# Substitutions in an antibody Fv modelled against an FMN-binding domain-containing protein

Target, an FMN-binding domain-containing protein: MQVRVTLARGRLTAIAVLKGEHREGPSADALARLTKRALAAQNAKIDAVSGATYTSEGYRSSLQSALDRAGG

Starting Fv, numbered sequentially along each chain: VH: QVQLQQPGTELVNPGASLKMSCKTSGYTFTYSYMHWVKQTPGQGLEWIGAIYYRNGKTSYSQKFKGKATLTTDTSSSTAYMQLSSLTSEDSAVYYCARSKLRTLEYWGQGTSVTVSS VL: QIVLTQSPSSLAVSVGEKVTLSCKSSQSLFSEEFEINFLAWYQQKSGRSPKLLLHWASIRASGVPDRFTGSGSGTDFTLTISSVKAEDLAVYYCQQQHSRPYTFGGGTKLEIK

A model of the two together, with the target as the first chain:
Amino acid sequence: MQVRVTLARGRLTAIAVLKGEHREGPSADALARLTKRALAAQNAKIDAVSGATYTSEGYRSSLQSALDRAGG
Amino acid sequence: QVQLQQPGTELVNPGASLKMSCKTSGYTFTYSYMHWVKQTPGQGLEWIGAIYYRNGKTSYSQKFKGKATLTTDTSSSTAYMQLSSLTSEDSAVYYCARSKLRTLEYWGQGTSVTVSS
Amino acid sequence: QIVLTQSPSSLAVSVGEKVTLSCKSSQSLFSEEFEINFLAWYQQKSGRSPKLLLHWASIRASGVPDRFTGSGSGTDFTLTISSVKAEDLAVYYCQQQHSRPYTFGGGTKLEIK
């Protein structure tokens, strides 16, 4: 899984799963919930979505990698 | 409000090592870097290097490789810079600065280091 | 490493004047991944630590007055003070955060007549 972060106004403003990452049903819901949590927290230290452990871990790992690059 | 506390002055002998501290108080953001910056009197700012709190990884300007060593103690919210083999050229003000998304938003007041002969 | 060249090296102006400070980079500071220019401006008053004015070329830091504006992209950047006040006496530095080492410009000393 790859994510792209958008930075504006000195903060993280958007997180997109890159082209080729198509999820429907539970995975799509999990990605939306994880995105809401990450934007609120301004980091990747977010709770996993129950019933979507694989998706949650992939998202957190990919987001952490993008944030590491954004921080320096 | 985030604040960075540095010792004000250090007087040291040539050839010695000096380990200076930078303590963060207030809100702590673990996904940030601590940067260190040298300023000689009447001259500009030089970036020494940075350390990432999350994983302890360091990056140094080539000029300061072997001169400066950056460490952290996350339990005390303190970053350290050690300068080795001090000479008069190391006499300067040394700032710590904490970044969020690469920008040096919070600065310490600086440690004035004088290397006497 | 990326070299930042600031101009002028110093200038003196009267209160109320408009001031334009230049920072030119030896390489583009535009990040394709993040779609921003990694350039910051700092103000340093005598005897004090640097203070962040602007980051990402044009974003004012919290508490920075509207008279400070940043512009430019790629290799050419400008700090503008629309109406200088006596309290703006300082040295102004640019810094790039595009590629390590995160180098600074040589500074511009602003004096008030």

All structures and effects on binding were computed, and none was confirmed by experiment.

Candidate 1. Heavy-chain Y33R and L101G replaced residues that lay against target G71 and G72, and target A70, respectively. Predicted binding stayed about level, and the starting design remained the reference. R33 added hydrogen bonds to the backbone of target D68 and G71, while G101 only grazed G71. A gain may have offset a loss.

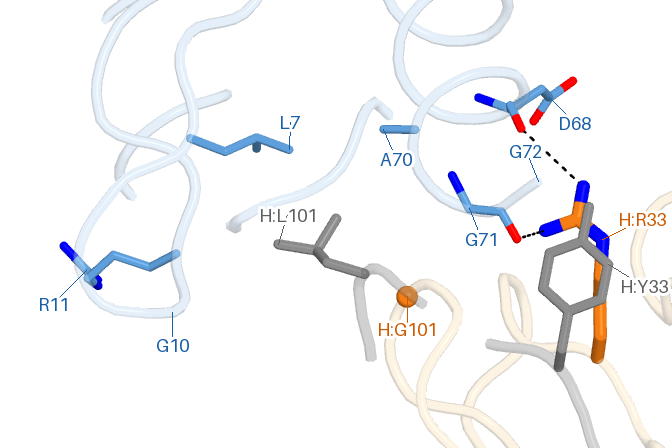
Heavy-chain Y33R and L101G near target D68 and A70 to G72, with old side chains gray, new ones orange and target residues blue. Dashes in these pictures mark polar contacts in a single prediction; the text counts only contacts that most of the models share.

Candidate 2. Heavy-chain L101Y enlarged the CDR-H3 residue touching target A70. It made predicted binding stronger and became the reference. The tyrosine reached target L7, G10, R11 and A70, and light-chain I36 replaced F34 against target L7. The broad ring probably helped by spanning the target's strands and helix.

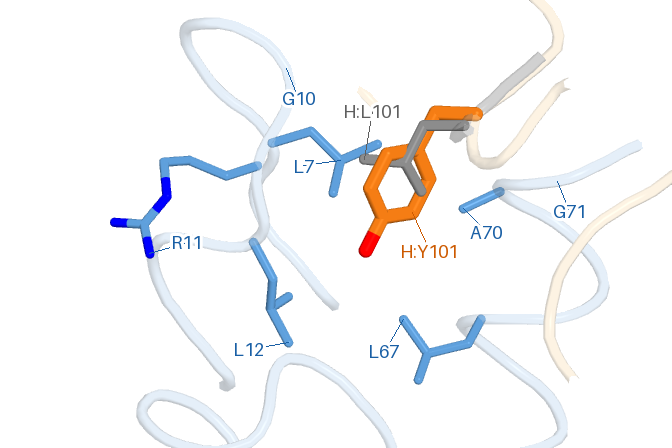
Heavy-chain L101Y with target L7, G10, R11 and A70.

Candidate 3. Light-chain I36V shortened the CDR-L1 side chain resting on target L7. Relative to the reference, it seemed to leave modelled complex formation essentially unaffected and was not kept. Valine scarcely reached L7, but light-chain F34 regained that contact, perhaps compensating.

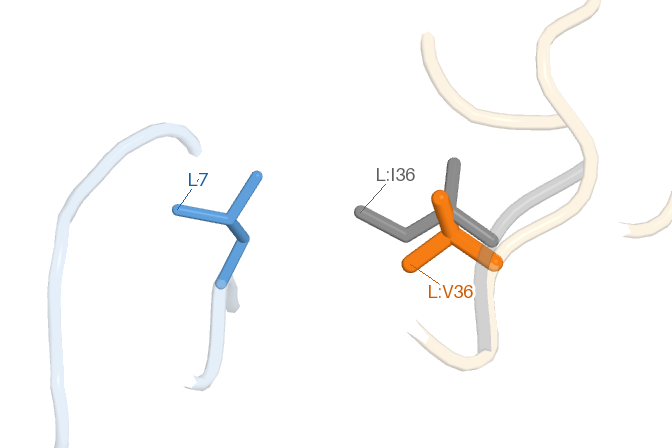
Light-chain I36V beside target L7.

Candidate 4. Heavy-chain Y101G removed the ring covering target L7, G10, R11 and A70. It was expected to weaken the complex greatly and was dropped. No reliable binding arrangement emerged, suggesting that this packing anchored the reference. Glycine had been tolerated in candidate 1, but there it replaced leucine and came with heavy-chain Y33R.

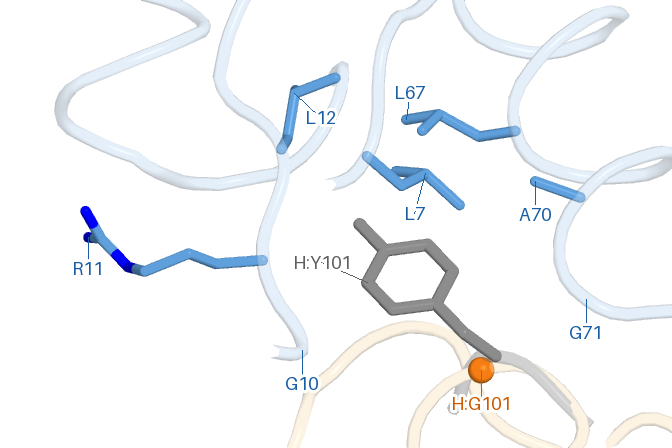
Heavy-chain Y101G laid onto the reference's pose, with target L7, G10, R11 and A70.

Candidate 5. Heavy-chain L104M altered a CDR-H3 residue with no lasting target contact. The predicted outcome was a gain of affinity, and this became the reference. Methionine also stayed off the target, but heavy-chain Y31 gained contacts with target Q64 and L67, and heavy-chain K100 moved its hydrogen bond from the backbone of target Q42 to that of G10. The benefit was presumably indirect, perhaps through loop positioning.

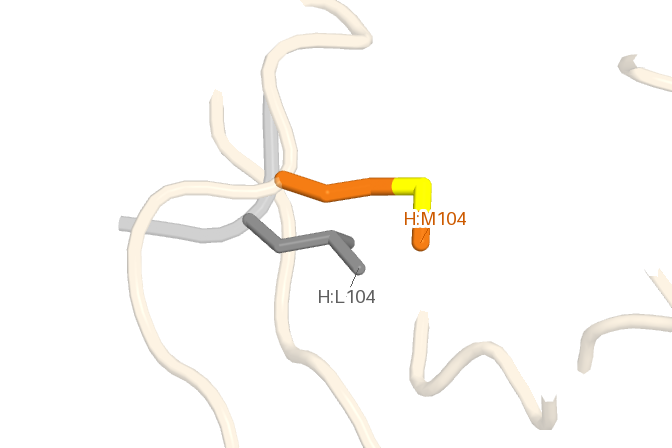
Heavy-chain L104M, with no target residue close enough to draw.

Candidate 6. Heavy-chain Y33H replaced the ring against target G71 and G72, and light-chain I59T changed a residue by then lacking steady contact. Predicted binding went up, and both substitutions entered the reference. H33 lay against target G71 and hydrogen-bonded to its backbone, while T59 brushed target R9. Histidine may suit the exposed backbone around glycine, but neither substitution was tested alone.

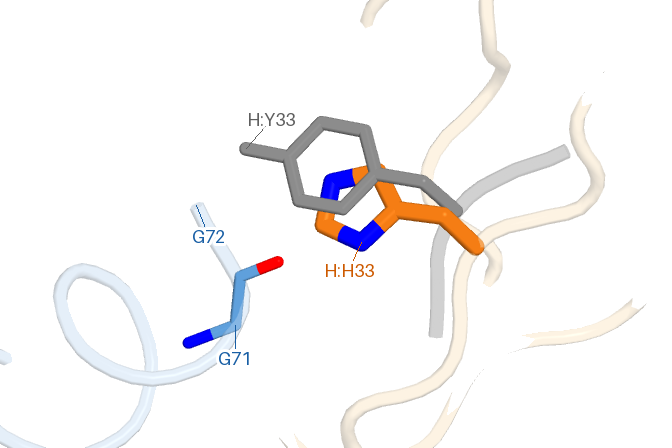
Heavy-chain Y33H beside target G71 and G72.

Candidate 7. Heavy-chain R54Y replaced a CDR-H2 arginine that touched target Q64 and formed a salt bridge with D68. It made predicted binding little different, and the reference stood. Tyrosine lost the bridge but contacted target K45 and hydrogen-bonded to Q64, apparently an even exchange.

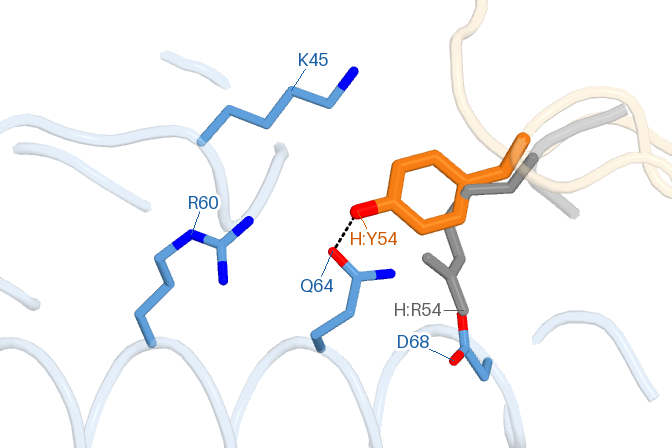
Heavy-chain R54Y with target K45, Q64 and D68.

Candidate 8. Heavy-chain R54K was combined with light-chain E33W, replacing the salt-bridge partners of target D68 and R69, respectively. Relative to the reference, the pair seemed to strongly disfavor modelled complex formation and was discarded. K54 preserved the arginine's contacts, whereas W33 lay against target R4 and R69 without a charge to pair with them. The lost bridge was a plausible cause, although the substitutions were not separated.

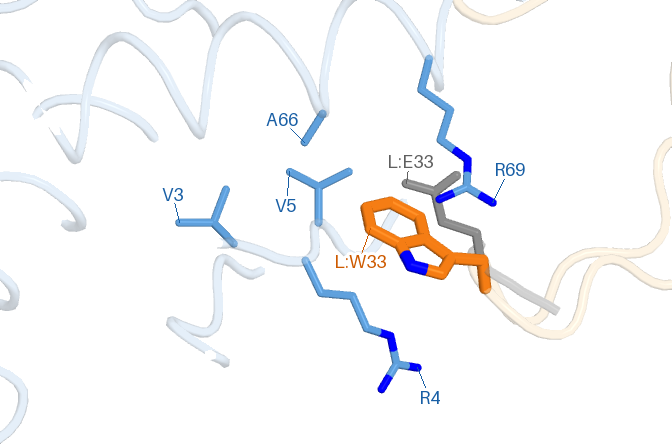
Light-chain E33W with target R4, V5 and R69.

Candidate 9. Heavy-chain Y101I replaced the ring contacting target L7, R11, L67 and A70, and light-chain T59I reverted the residue skimming target R9. The pair was expected to weaken the complex substantially and was not retained. I101 reached only target L7 and A70, and I59 made no steady contact. Reduced coverage at 101 would fit candidates 2 and 4, though the reversion may have contributed.

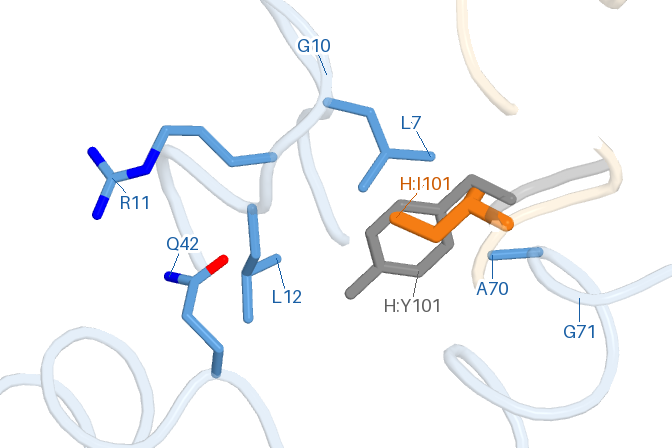
Heavy-chain Y101I with target L7, R11 and A70.

Candidate 10. Heavy-chain R102S shortened a CDR-H3 arginine that hydrogen-bonded to the backbone of target R69 and A70 and lay along G71 and G72. The predicted outcome was a large loss of affinity, leaving the reference unchanged. The complex could not be modelled with confidence. Backbone carbonyls exposed at the end of a helix favor positively charged donors, and serine probably lacked both the reach and the charge.

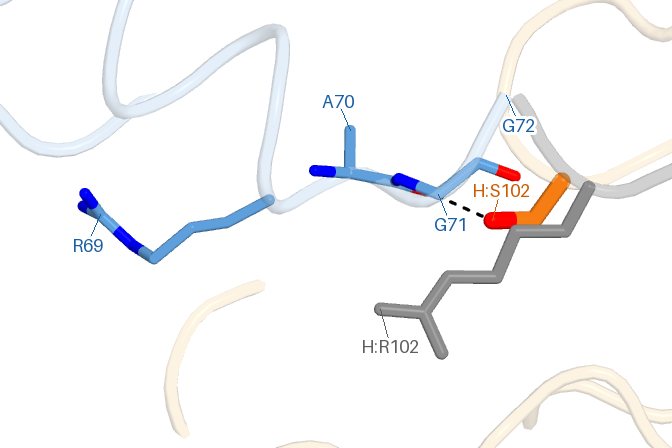
Heavy-chain R102S with target R69 to G72.

Candidate 11. Heavy-chain Y31I replaced a CDR-H1 tyrosine that touched target N43, Q64 and L67 and hydrogen-bonded to Q64 and the A44 backbone. Predicted binding held roughly steady, and the substitution was not kept. Isoleucine retained only the L67 contact, suggesting that the tyrosine's hydrogen bonds gave little net benefit.

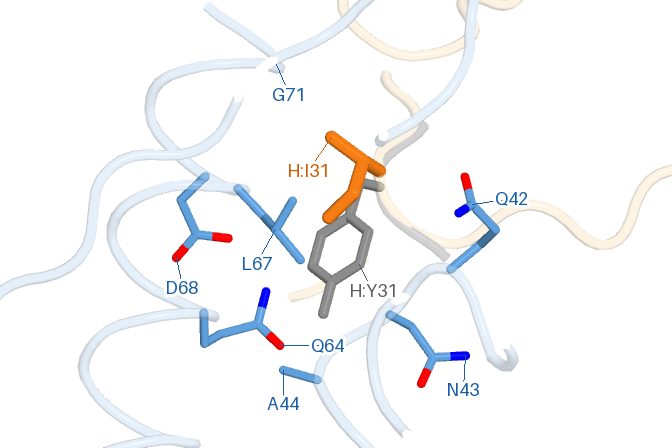
Heavy-chain Y31I with target N43, A44, Q64 and L67.

Candidate 12. Light-chain I36D and R100Q changed the residue against target L7 and the CDR-L3 arginine hydrogen-bonded to the target G72 backbone. Together they made predicted binding much weaker and were set aside. D36 lost steady contact, and Q100 only just reached G72. Either a charge beside nonpolar L7 or the missing hydrogen bond could have been responsible.

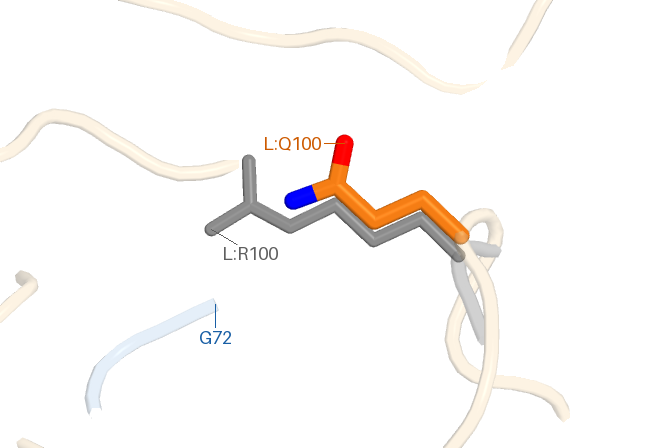
Light-chain R100Q beside target G72.

Candidate 13. Heavy-chain Y31M again replaced the tyrosine spanning target N43, A44, Q64 and L67. Relative to the reference, it seemed to favor modelled complex formation and was carried forward. Methionine rested against target N43 and L67 without hydrogen bonds. Its flexible nonpolar side chain may have fitted better than tyrosine or branched isoleucine, but the contacts alone did not explain the gain.

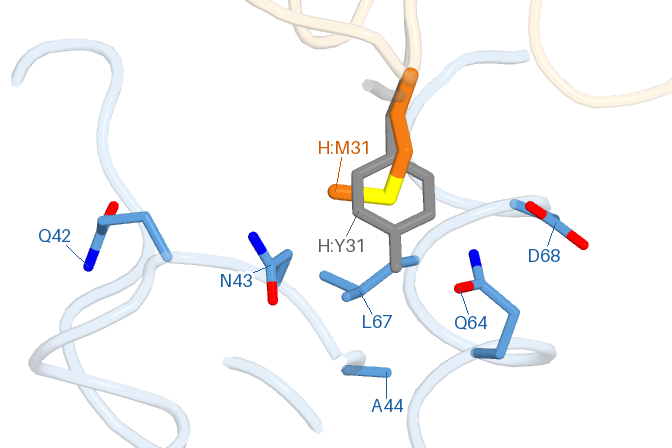
Heavy-chain Y31M with target N43, Q64 and L67.

Candidate 14. Heavy-chain R102K exchanged the arginine bonded to the backbone of target R69 and A70 for another basic residue. It was expected to weaken the complex and was not adopted. Lysine touched only target G72 and lost the hydrogen bonds. Charge alone thus appeared insufficient without arginine's branched, planar guanidinium group.

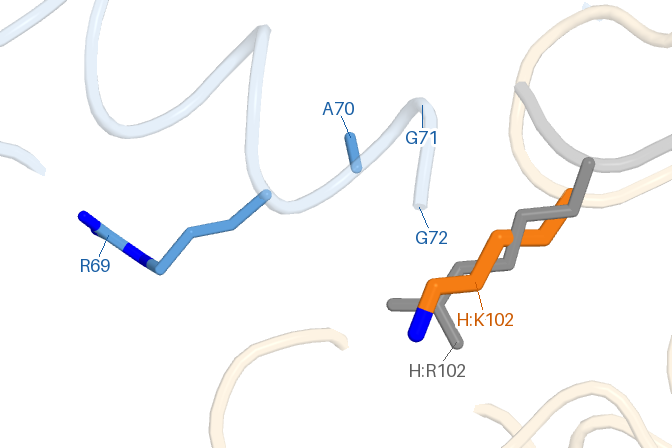
Heavy-chain R102K with target R69 to G72.

Candidate 15. Light-chain E33Q neutralized the CDR-L1 glutamate paired with target R69. The predicted outcome was a loss of affinity, so glutamate was retained. Glutamine made only glancing contact with target R4, V5 and R69. Because the two side chains are similar in size, the missing charge was the likely cause, consistent with candidate 8.

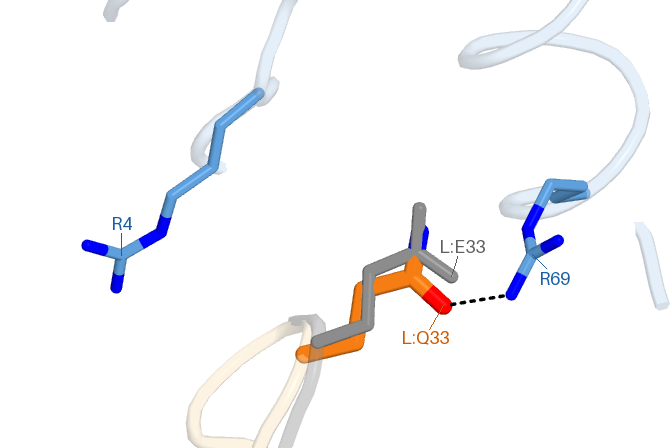
Light-chain E33Q with target R4 and R69.

Candidate 16. Heavy-chain R102G and light-chain E33W replaced the arginine at the end of the target helix and the glutamate paired with target R69. Predicted binding went down sharply, and the reference stood. No dependable model of the complex resulted. Both lost interactions had appeared important in earlier candidates, but their shares here could not be separated.

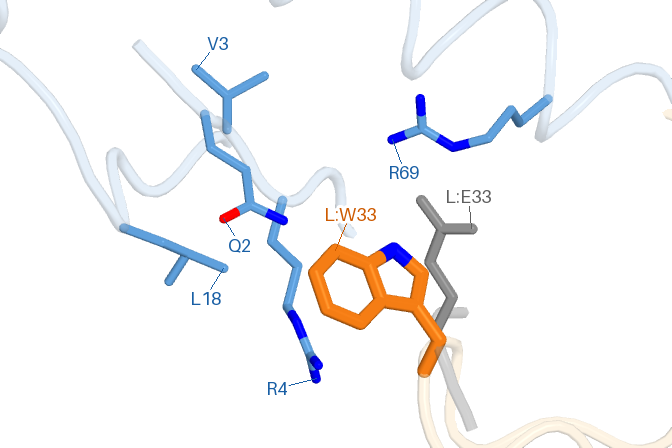
Light-chain E33W laid onto the reference's pose, with target R4 and R69.

Candidate 13 was the best overall, with a confidently modelled interface and far better predicted binding than the start. It carried heavy-chain Y31M, Y33H, L101Y and L104M, and light-chain I59T.

Final sequence: VH: QVQLQQPGTELVNPGASLKMSCKTSGYTFTMSHMHWVKQTPGQGLEWIGAIYYRNGKTSYSQKFKGKATLTTDTSSSTAYMQLSSLTSEDSAVYYCARSKYRTMEYWGQGTSVTVSS VL: QIVLTQSPSSLAVSVGEKVTLSCKSSQSLFSEEFEINFLAWYQQKSGRSPKLLLHWASTRASGVPDRFTGSGSGTDFTLTISSVKAEDLAVYYCQQQHSRPYTFGGGTKLEIK

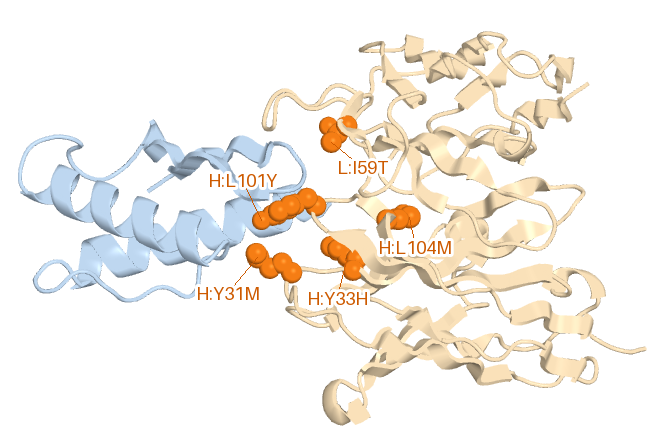
The final complex, with the target pale blue, the Fv pale orange and side chains differing from the start as orange spheres.

Against this target, the predictions favored tyrosine at heavy-chain 101 to span target L7, R11, L67 and A70, arginine at heavy-chain 102 to bind the backbone of target R69 and A70, and glutamate at light-chain 33 to pair with target R69. They also preferred methionine at heavy-chain 31, against target L67, and at heavy-chain 104, away from the interface. Heavy-chain H33 and light-chain T59 were supported only as a pair. Heavy-chain 54 accepted arginine or tyrosine, and light-chain 36 isoleucine or valine. Heavy-chain Y52 and K100 and light-chain F34 and W56 also contacted the target but were never varied.

The predictions argued against shrinking heavy-chain Y101, replacing heavy-chain R102 even with lysine, removing the negative charge of light-chain E33, or combining an acid at light-chain 36 with the loss of light-chain R100.